Interviewer: The target is a polymerase beta nucleotidyltransferase domain-containing protein from Bacteroides.

Target sequence: MNRVLWQQYGLSEINGKRIMDVFSRFSEVQEAVLFGSRAKGNYRQGSDIDIAVKGTVSKDVLSALLVAFDETVLPYFVDIVVYDHIKNIALKEHIDRVGICIYSAL

Starting nanobody, numbered sequentially along the chain: QVQLQESGGGLVQAGGSLRLSCAASAAIFSTNSMGWYRQAPGKERAAAAAATIDGYLRAADSVKGRFTISRDNAKNTVYLQMNSLKPEDTAVYYCAARNLGDGGSDYWGQGTQVTVSS

Here is the predicted structure of the unmutated complex.
Amino acid sequence: MNRVLWQQYGLSEINGKRIMDVFSRFSEVQEAVLFGSRAKGNYRQGSDIDIAVKGTVSKDVLSALLVAFDETVLPYFVDIVVYDHIKNIALKEHIDRVGICIYSAL
Amino acid sequence: QVQLQESGGGLVQAGGSLRLSCAASAAIFSTNSMGWYRQAPGKERAAAAAATIDGYLRAADSVKGRFTISRDNAKNTVYLQMNSLKPEDTAVYYCAARNLGDGGSDYWGQGTQVTVSS
Repeated sequence: MNRVLWQQYGLSEINGKRIMDVFSRFSEVQEAVLFGSRAKGNYRQGSDIDIAVKGTVSKDVLSALLVAFDETVLPYFVDIVVYDHIKNIALKEHIDRVGICIYSAL
Repeated sequence: QVQLQESGGGLVQAGGSLRLSCAASAAIFSTNSMGWYRQAPGKERAAAAAATIDGYLRAADSVKGRFTISRDNAKNTVYLQMNSLKPEDTAVYYCAARNLGDGGSDYWGQGTQVTVSS
């Protein structure tokens, strides 16, 4: 897997490592894909970090992920959706078109 | 083109309350990822209170218990109720949204000034 260039998405290397460390604690997460304004390159100061997760991620696992991110010192809200549960076709197509894989559980 | 319009800012004494409103177009409002952000003088813009994409509510630690986000679907409006205001809450407050119908584009309002005097 290629190294993520976090600065390209308006994130420091330290904040990128914090994101990766959270995902590494959850075996249910097979991939995490950055989407939204940061992936498109039109983010603003303070924009959320939007992530789609792939794997066997139940509602309980999603809740635990959100709690884990709230417990980090990240200065941004992290917003997470489960890719396979997305009903909005436009959102799913956006993720497919511009999404950046930031984490993979090899 | 302006698709989000904040209102309700102003001058308030410490300990007071203020309610901000953000009127959105119907297309933006239906996407549900709306929140309030603020930029204090000399600081970076930071999250204050927002809904997640799945619709649960969260607030920054500095405003937990004091600020509440809510929405009125009939008016396509999101609100920020600010109670027990402190001088450090002085900032420009921005409404922002993600429009899921256009693939997650971010929309930002122009901002409304809130000034809390001691």

Designer: Every structure and binding outcome here comes from computation, not from experiment.

Interviewer: What does Gly101→Ala do in the nanobody's CDR3?

Designer: Predicted affinity falls. Gly101 only grazes the target's Asn88 and Ala90, yet with alanine the binder cannot be placed reliably. The loop may need glycine's backbone freedom or small size here. The starting design remains the parent.

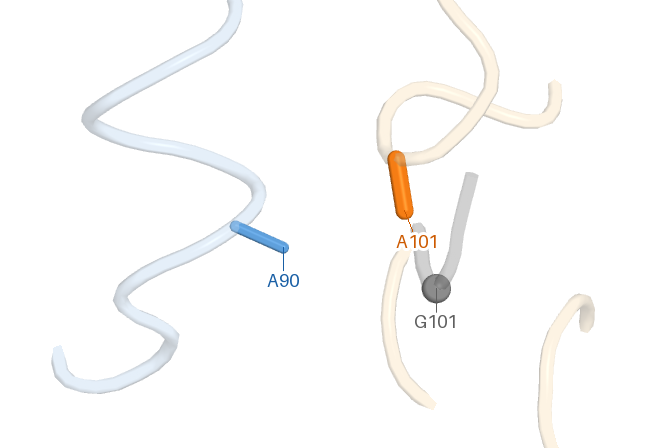
Gly101→Ala beside target Ala90, with the old side chain in gray, the new one in orange and target residues in blue. Each close-up shows one of several predicted models, with close polar atoms joined by dashes; the description keeps to bonds found in a majority of the models.

Interviewer: What about Arg98→Val, also in CDR3?

Designer: Predicted binding is reduced, so the parent keeps its arginine. Arg98 forms salt bridges with the target's Asp48, Asp50 and Asp79. A short, neutral valine cannot pair with that acidic cluster, which probably explains why the variant has no dependable binding mode.

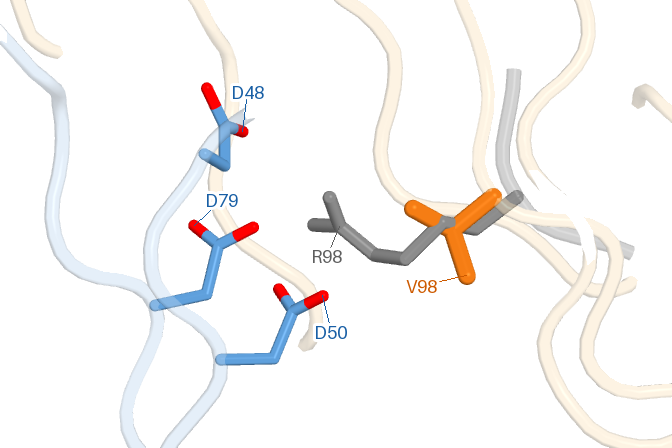
Arg98→Val with target Asp48, Asp50 and Asp79.

Interviewer: And Leu100→Ile in the same loop?

Designer: Predicted binding is essentially unchanged. Leucine rests against the target's Leu91, and isoleucine keeps that contact while reaching Phe35. The binder's Arg58 also gains a salt bridge to target Asp79. These additions bring no clear benefit, and the mutation is not kept.

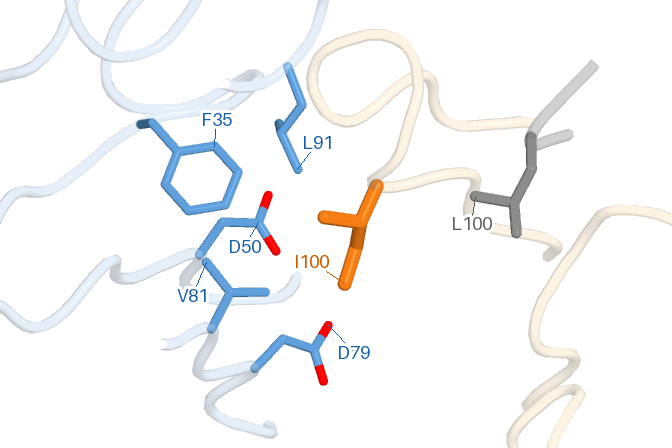
Leu100→Ile, with the old binder laid onto the new pose, near target Phe35, Asp50, Asp79, Val81 and Leu91.

Interviewer: How does Ala59→Thr fare in CDR2?

Designer: Predicted affinity holds about level. Both side chains merely brush the target's Phe77, and threonine's hydroxyl finds no partner on the target. The parent stays as it is.

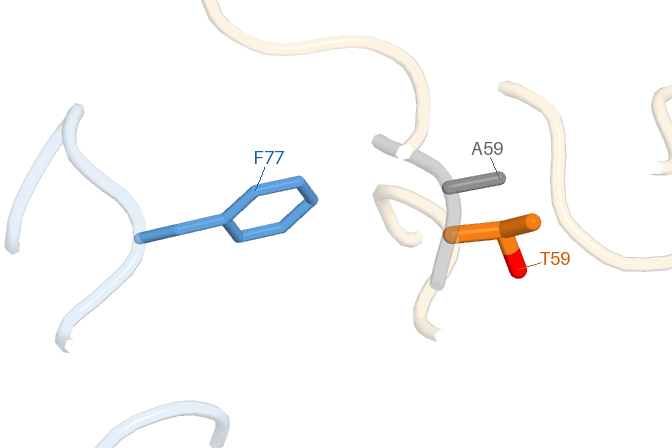
Ala59→Thr beside target Phe77.

Interviewer: What happens with Ile53→Trp, also in CDR2?

Designer: There is no real change in predicted binding. Isoleucine and tryptophan both lie against the target's Val81. The site seems to have room for a large ring without rewarding the extra surface, so Ile53 stays.

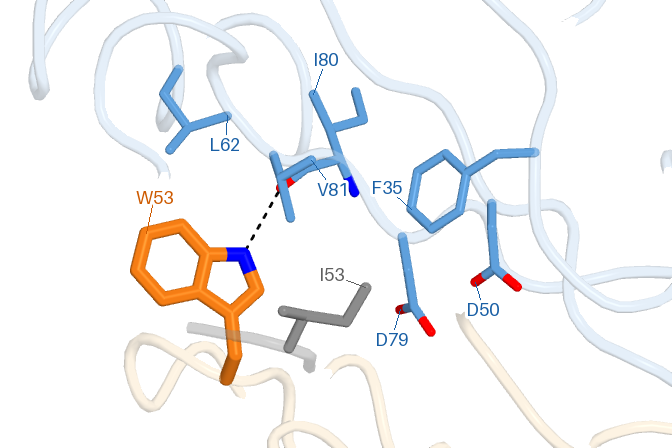
Ile53→Trp among target residues including Phe35, Leu62, Ile80 and Val81.

Interviewer: And Arg58→Tyr, further along that loop?

Designer: Predicted affinity falls sharply. Arg58 lies against the target's Phe77 and hydrogen-bonds to the backbone of Val78. Tyrosine could in principle contact a phenylalanine, but no convincing complex emerges. I infer that arginine's reach and positive charge matter beside this acidic surface. The parent keeps it.

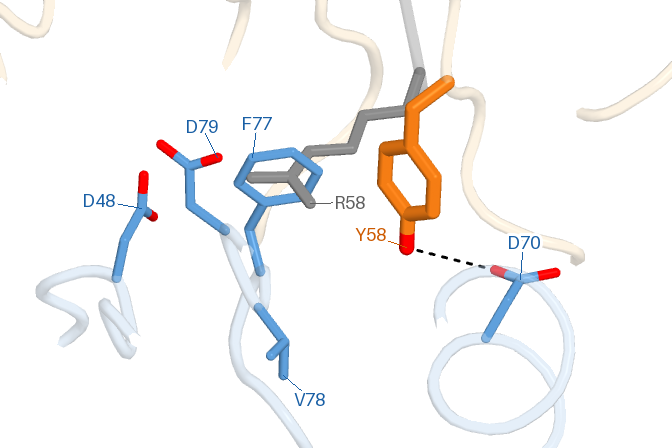
Arg58→Tyr near target Asp70, Phe77, Val78 and Asp79.

Interviewer: What does Leu100→Pro do?

Designer: It leaves predicted binding about the same. Proline trades the contact with target Leu91 for one with Phe35. Elsewhere, the binder's Glu44 gains a hydrogen bond to target Tyr76, and its Arg58 a salt bridge to target Asp79. A compact nonpolar ring seems acceptable here, but it is not carried forward.

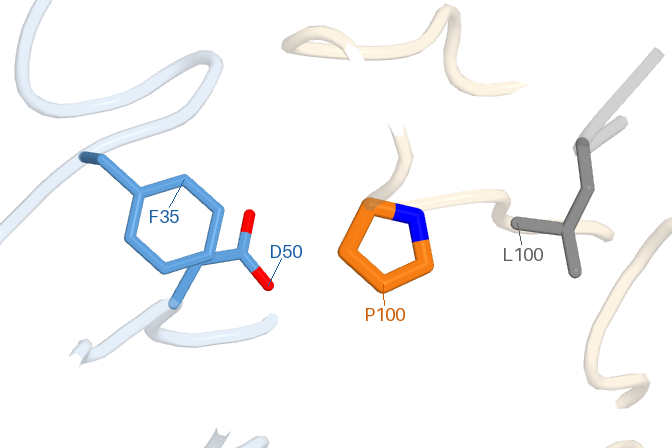
Leu100→Pro, with the old binder laid onto the new pose, near target Phe35 and Asp50.

Interviewer: How about Ser105→Leu in CDR3?

Designer: Predicted binding is reduced, and the mutation is dropped. Serine hydrogen-bonds to the target's Lys40, whereas the leucine variant has no reliable placement. A bulky hydrocarbon side chain is probably a poor substitute for a small polar one next to that lysine.

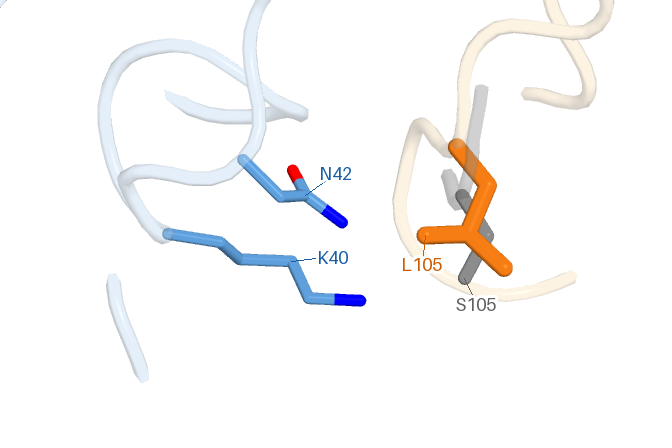
Ser105→Leu near target Lys40 and Asn42.

Interviewer: What comes of combining Asp54→Gly/Tyr56→Asp/Gly101→Ala/Gly103→Arg?

Designer: Predicted affinity falls, and the parent stands. In its CDR2, Asp54 skims the target's Leu62, Ile80 and Val81, while Tyr56 leans on Leu66. In its CDR3, Gly101 grazes target Asn88 and Ala90, and the Gly103 backbone hydrogen-bonds to target His94. The variant's contacts are uncertain. Gly101→Ala is unfavorable alone, and an aspartate would suit the target's leucine poorly, but the effects cannot be separated.

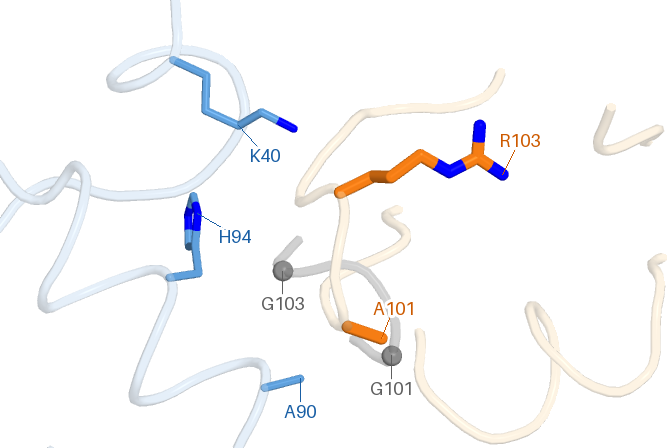
Gly103→Arg and Gly101→Ala, with the variant laid onto the parent's pose, near target Lys40, Ala90 and His94.

Interviewer: And Leu100→Gly on its own?

Designer: Predicted binding is reduced. Glycine removes the side chain that meets target Leu91, and the binder no longer settles into a clear position. Since isoleucine and proline are tolerated, this site probably needs some nonpolar bulk, or a backbone less flexible than glycine's. Leucine stays.

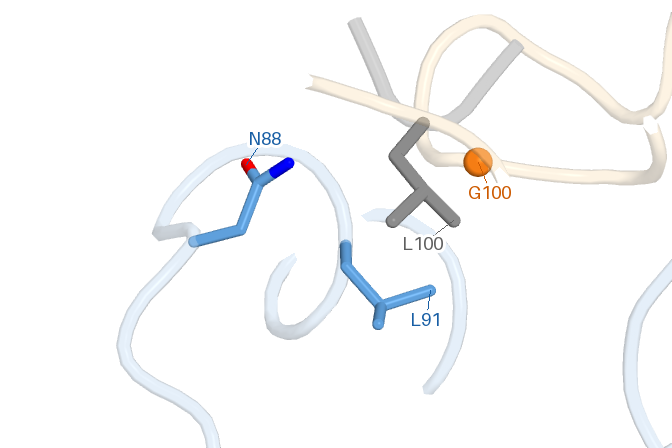
Leu100→Gly near target Asn88 and Leu91.

Interviewer: What about Ile53→Phe/Arg58→Glu/Arg98→Glu/Ser105→Pro?

Designer: Predicted affinity falls steeply, leaving no trustworthy complex, and none of these is kept. The binder's arginines normally engage the target's Phe77, Val78 and aspartate cluster, so glutamates would bring negative charge to an already negative surface. Proline also lacks serine's ability to hydrogen-bond to target Lys40. Phenylalanine beside target Val81 is less suspect, given that tryptophan is tolerated, though this variant isolates nothing.

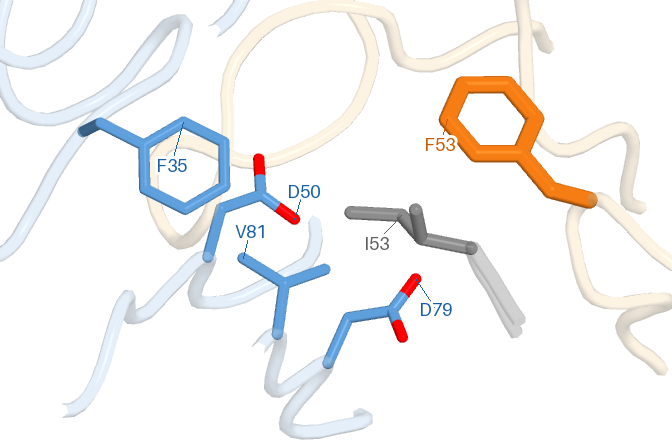
Ile53→Phe, with the variant laid onto the parent's pose, near target Phe35, Asp50, Asp79 and Val81.

Interviewer: How does Ala50→Glu/Thr52→Ser/Tyr56→Phe/Gly103→Ser turn out?

Designer: Predicted binding is reduced, so the parent is retained. Its Ala50 sits against target Phe77, Thr52 lightly contacts target Asp79, Tyr56 meets target Leu66, and Gly103 bonds to target His94. The variant gives no firm picture of their replacements. A charged glutamate against the phenylalanine ring is a plausible problem, but the subtler mutations could contribute too.

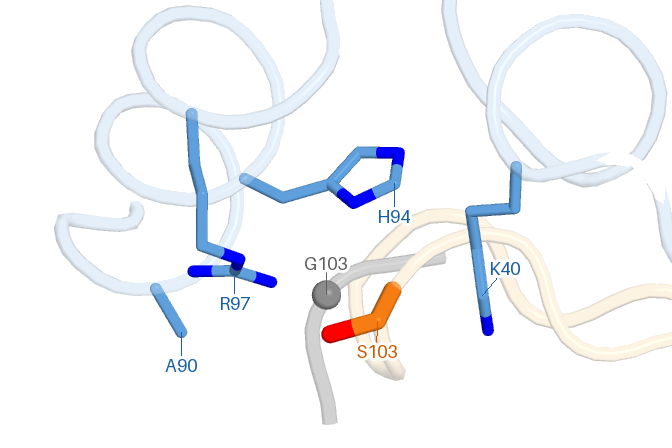
Gly103→Ser near target Lys40, Ala90, His94 and Arg97.

Interviewer: And Thr52→Tyr/Tyr56→Leu/Gly101→Gln/Asp106→Thr?

Designer: Predicted affinity falls a long way, and the set is discarded. The parent's Asp106 hydrogen-bonds to the target's Ser37 and Ser47, and threonine lacks its carboxylate. The other mutations add bulk beside target Asp79, remove the ring against target Leu66, and replace a glycine where even alanine is unfavorable. With no credible model of the complex, any of these could be responsible.

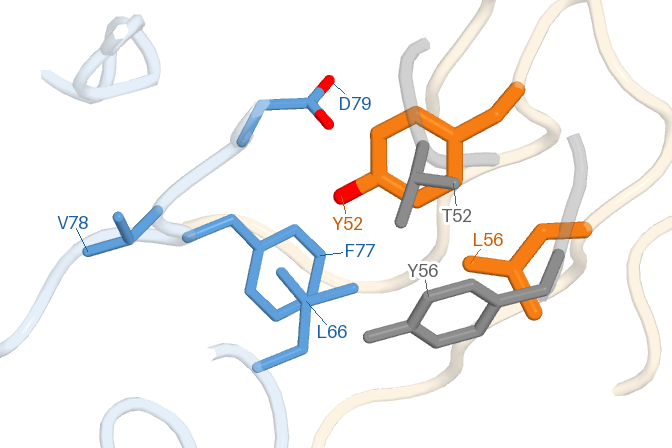
Tyr56→Leu and Thr52→Tyr, with the variant laid onto the parent's pose, near target Leu66, Phe77, Val78 and Asp79.

Interviewer: What does Ala51→Leu/Gly104→Asp/Ser105→Tyr/Asp106→Tyr do?

Designer: It reduces predicted binding, and the parent stays. The binder's Ala51 has no consistent target contact, and its Gly104 only skirts target Gly36 and Ser37. The tyrosines replace small residues that hydrogen-bond to the target's Lys40, Ser37 and Ser47. That much bulk may not fit along this polar stretch, although the variant's placement is too uncertain to tell.

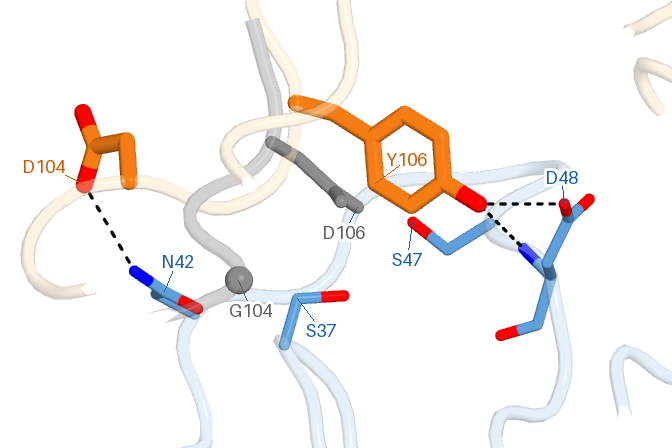
Asp106→Tyr and Gly104→Asp near target Ser37, Asn42, Ser47 and Asp48.

Interviewer: How about Arg58→Gln/Gly101→Asp/Gly103→Phe/Gly104→Asp?

Designer: Predicted binding is greatly reduced, with no well-defined complex, so these are dropped. The binder loses the arginine that meets target Phe77 and Val78, along with CDR3 glycines lying near target Asn88, His94 and Ser37. It also becomes more negative. Charge mismatch and a stiffer, bulkier loop are both reasonable explanations.

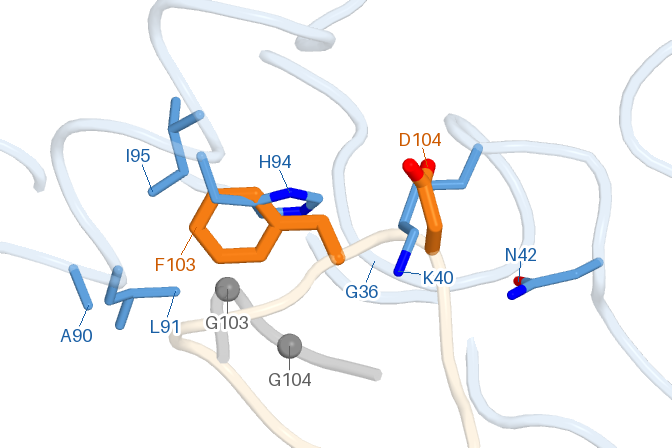
Gly103→Phe and Gly104→Asp, with the variant laid onto the parent's pose, near target residues including Gly36, Lys40, Leu91 and His94.

Interviewer: And Ser33→Asn/Ala51→Arg/Thr52→Arg/Ala59→Arg, across CDR1 and CDR2?

Designer: Predicted affinity rises substantially, and this variant becomes the parent. The binder's Ser33 and Thr52 only brush target Asp79, whereas Asn33 hydrogen-bonds to it and Arg52 forms a salt bridge with it. Arg52 also lies along target Leu66 and hydrogen-bonds to the backbone of target Ile80. Elsewhere, the binder's Tyr56 gains contact with target Val67, and its Arg98 presses more closely on target Asp79.

The binder's Arg51, like the alanine, has no lasting target contact, and its Arg59 still just grazes target Phe77. The contacts point to Arg52 and Asn33, and added positive charge may help generally, but no mutation can be credited individually.

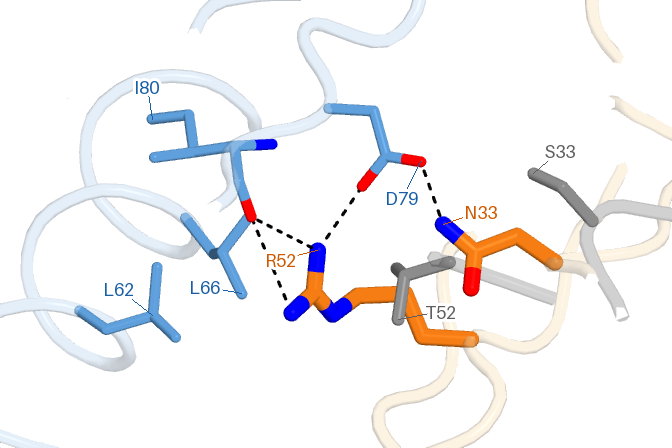
Thr52→Arg and Ser33→Asn with target Leu62, Leu66, Asp79 and Ile80.

Interviewer: What does Asp106→Glu do on that parent?

Designer: Predicted binding is improved, and the mutation is kept. Aspartate hydrogen-bonds to the target's Ser37 and Ser47 but sits close to the like-charged Asp50. Glutamate preserves those bonds without that close approach, so its extra length probably eases repulsion.

The framework contacts shift too. The binder's Gln39 gains a hydrogen bond to target Gln45, and its Ala47 a backbone-to-backbone bond with target Pro75. Its Arg45 meets target Gly46 and no longer crowds the like-charged target Arg44. In exchange, binder Glu44 loses contact with target Gln45, and binder Tyr56 loses a hydrogen bond that it makes to target Asp70 in the parent.

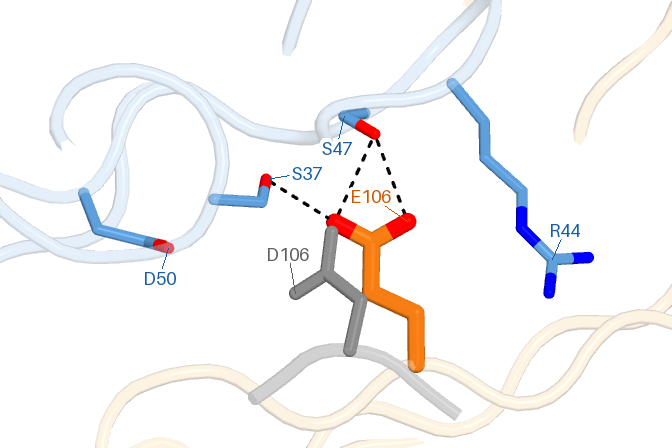
Asp106→Glu with target Ser37, Arg44, Ser47 and Asp50.

Interviewer: Which design comes out best overall?

Designer: The one carrying Ser33→Asn/Ala51→Arg/Thr52→Arg/Ala59→Arg/Asp106→Glu. Its predicted binding is greatly improved over the start, though confidence in the modelled interface is only moderate.

Final sequence: QVQLQESGGGLVQAGGSLRLSCAASAAIFSTNNMGWYRQAPGKERAAAAARRIDGYLRRADSVKGRFTISRDNAKNTVYLQMNSLKPEDTAVYYCAARNLGDGGSEYWGQGTQVTVSS

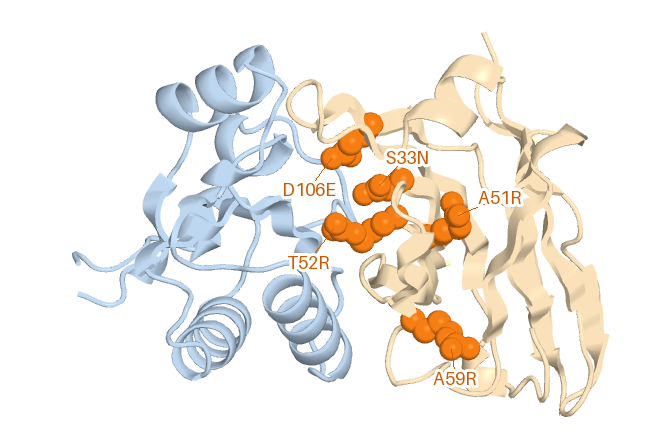
The whole final complex, with the target in pale blue, the binder in pale orange and side chains that differ from the start as orange spheres.

Interviewer: What does this target want from a binder?

Designer: The predictions favor long, positive side chains facing its aspartates. In the final model, binder Arg98 pairs with target Asp48 and Asp50, Arg52 with target Asp79, and Arg58 with target Asp70 and Asp79. Binder Asn33 adds a hydrogen bond to that same Asp79. An acidic residue suits binder position 106, facing the target's Ser37 and Ser47, and glutamate is preferred to aspartate there.

Around these charges, the models favor nonpolar contact, with binder Ala47 and Ala50 against target Phe77 and binder Tyr56 against target Leu66. The framework contributes as well, including a hydrogen bond from binder Tyr37 to target Asp48. Binder positions 53 and 100 accept other nonpolar side chains without clear gain.

The predictions argue against replacing the binder's Arg58 or Arg98, stripping position 100 to glycine, enlarging Gly101, or putting leucine in place of Ser105. Adding negative charge near the target's aspartates and bulk at the binder's Gly103 or Gly104 also look unfavorable, though that evidence comes only from combined mutations.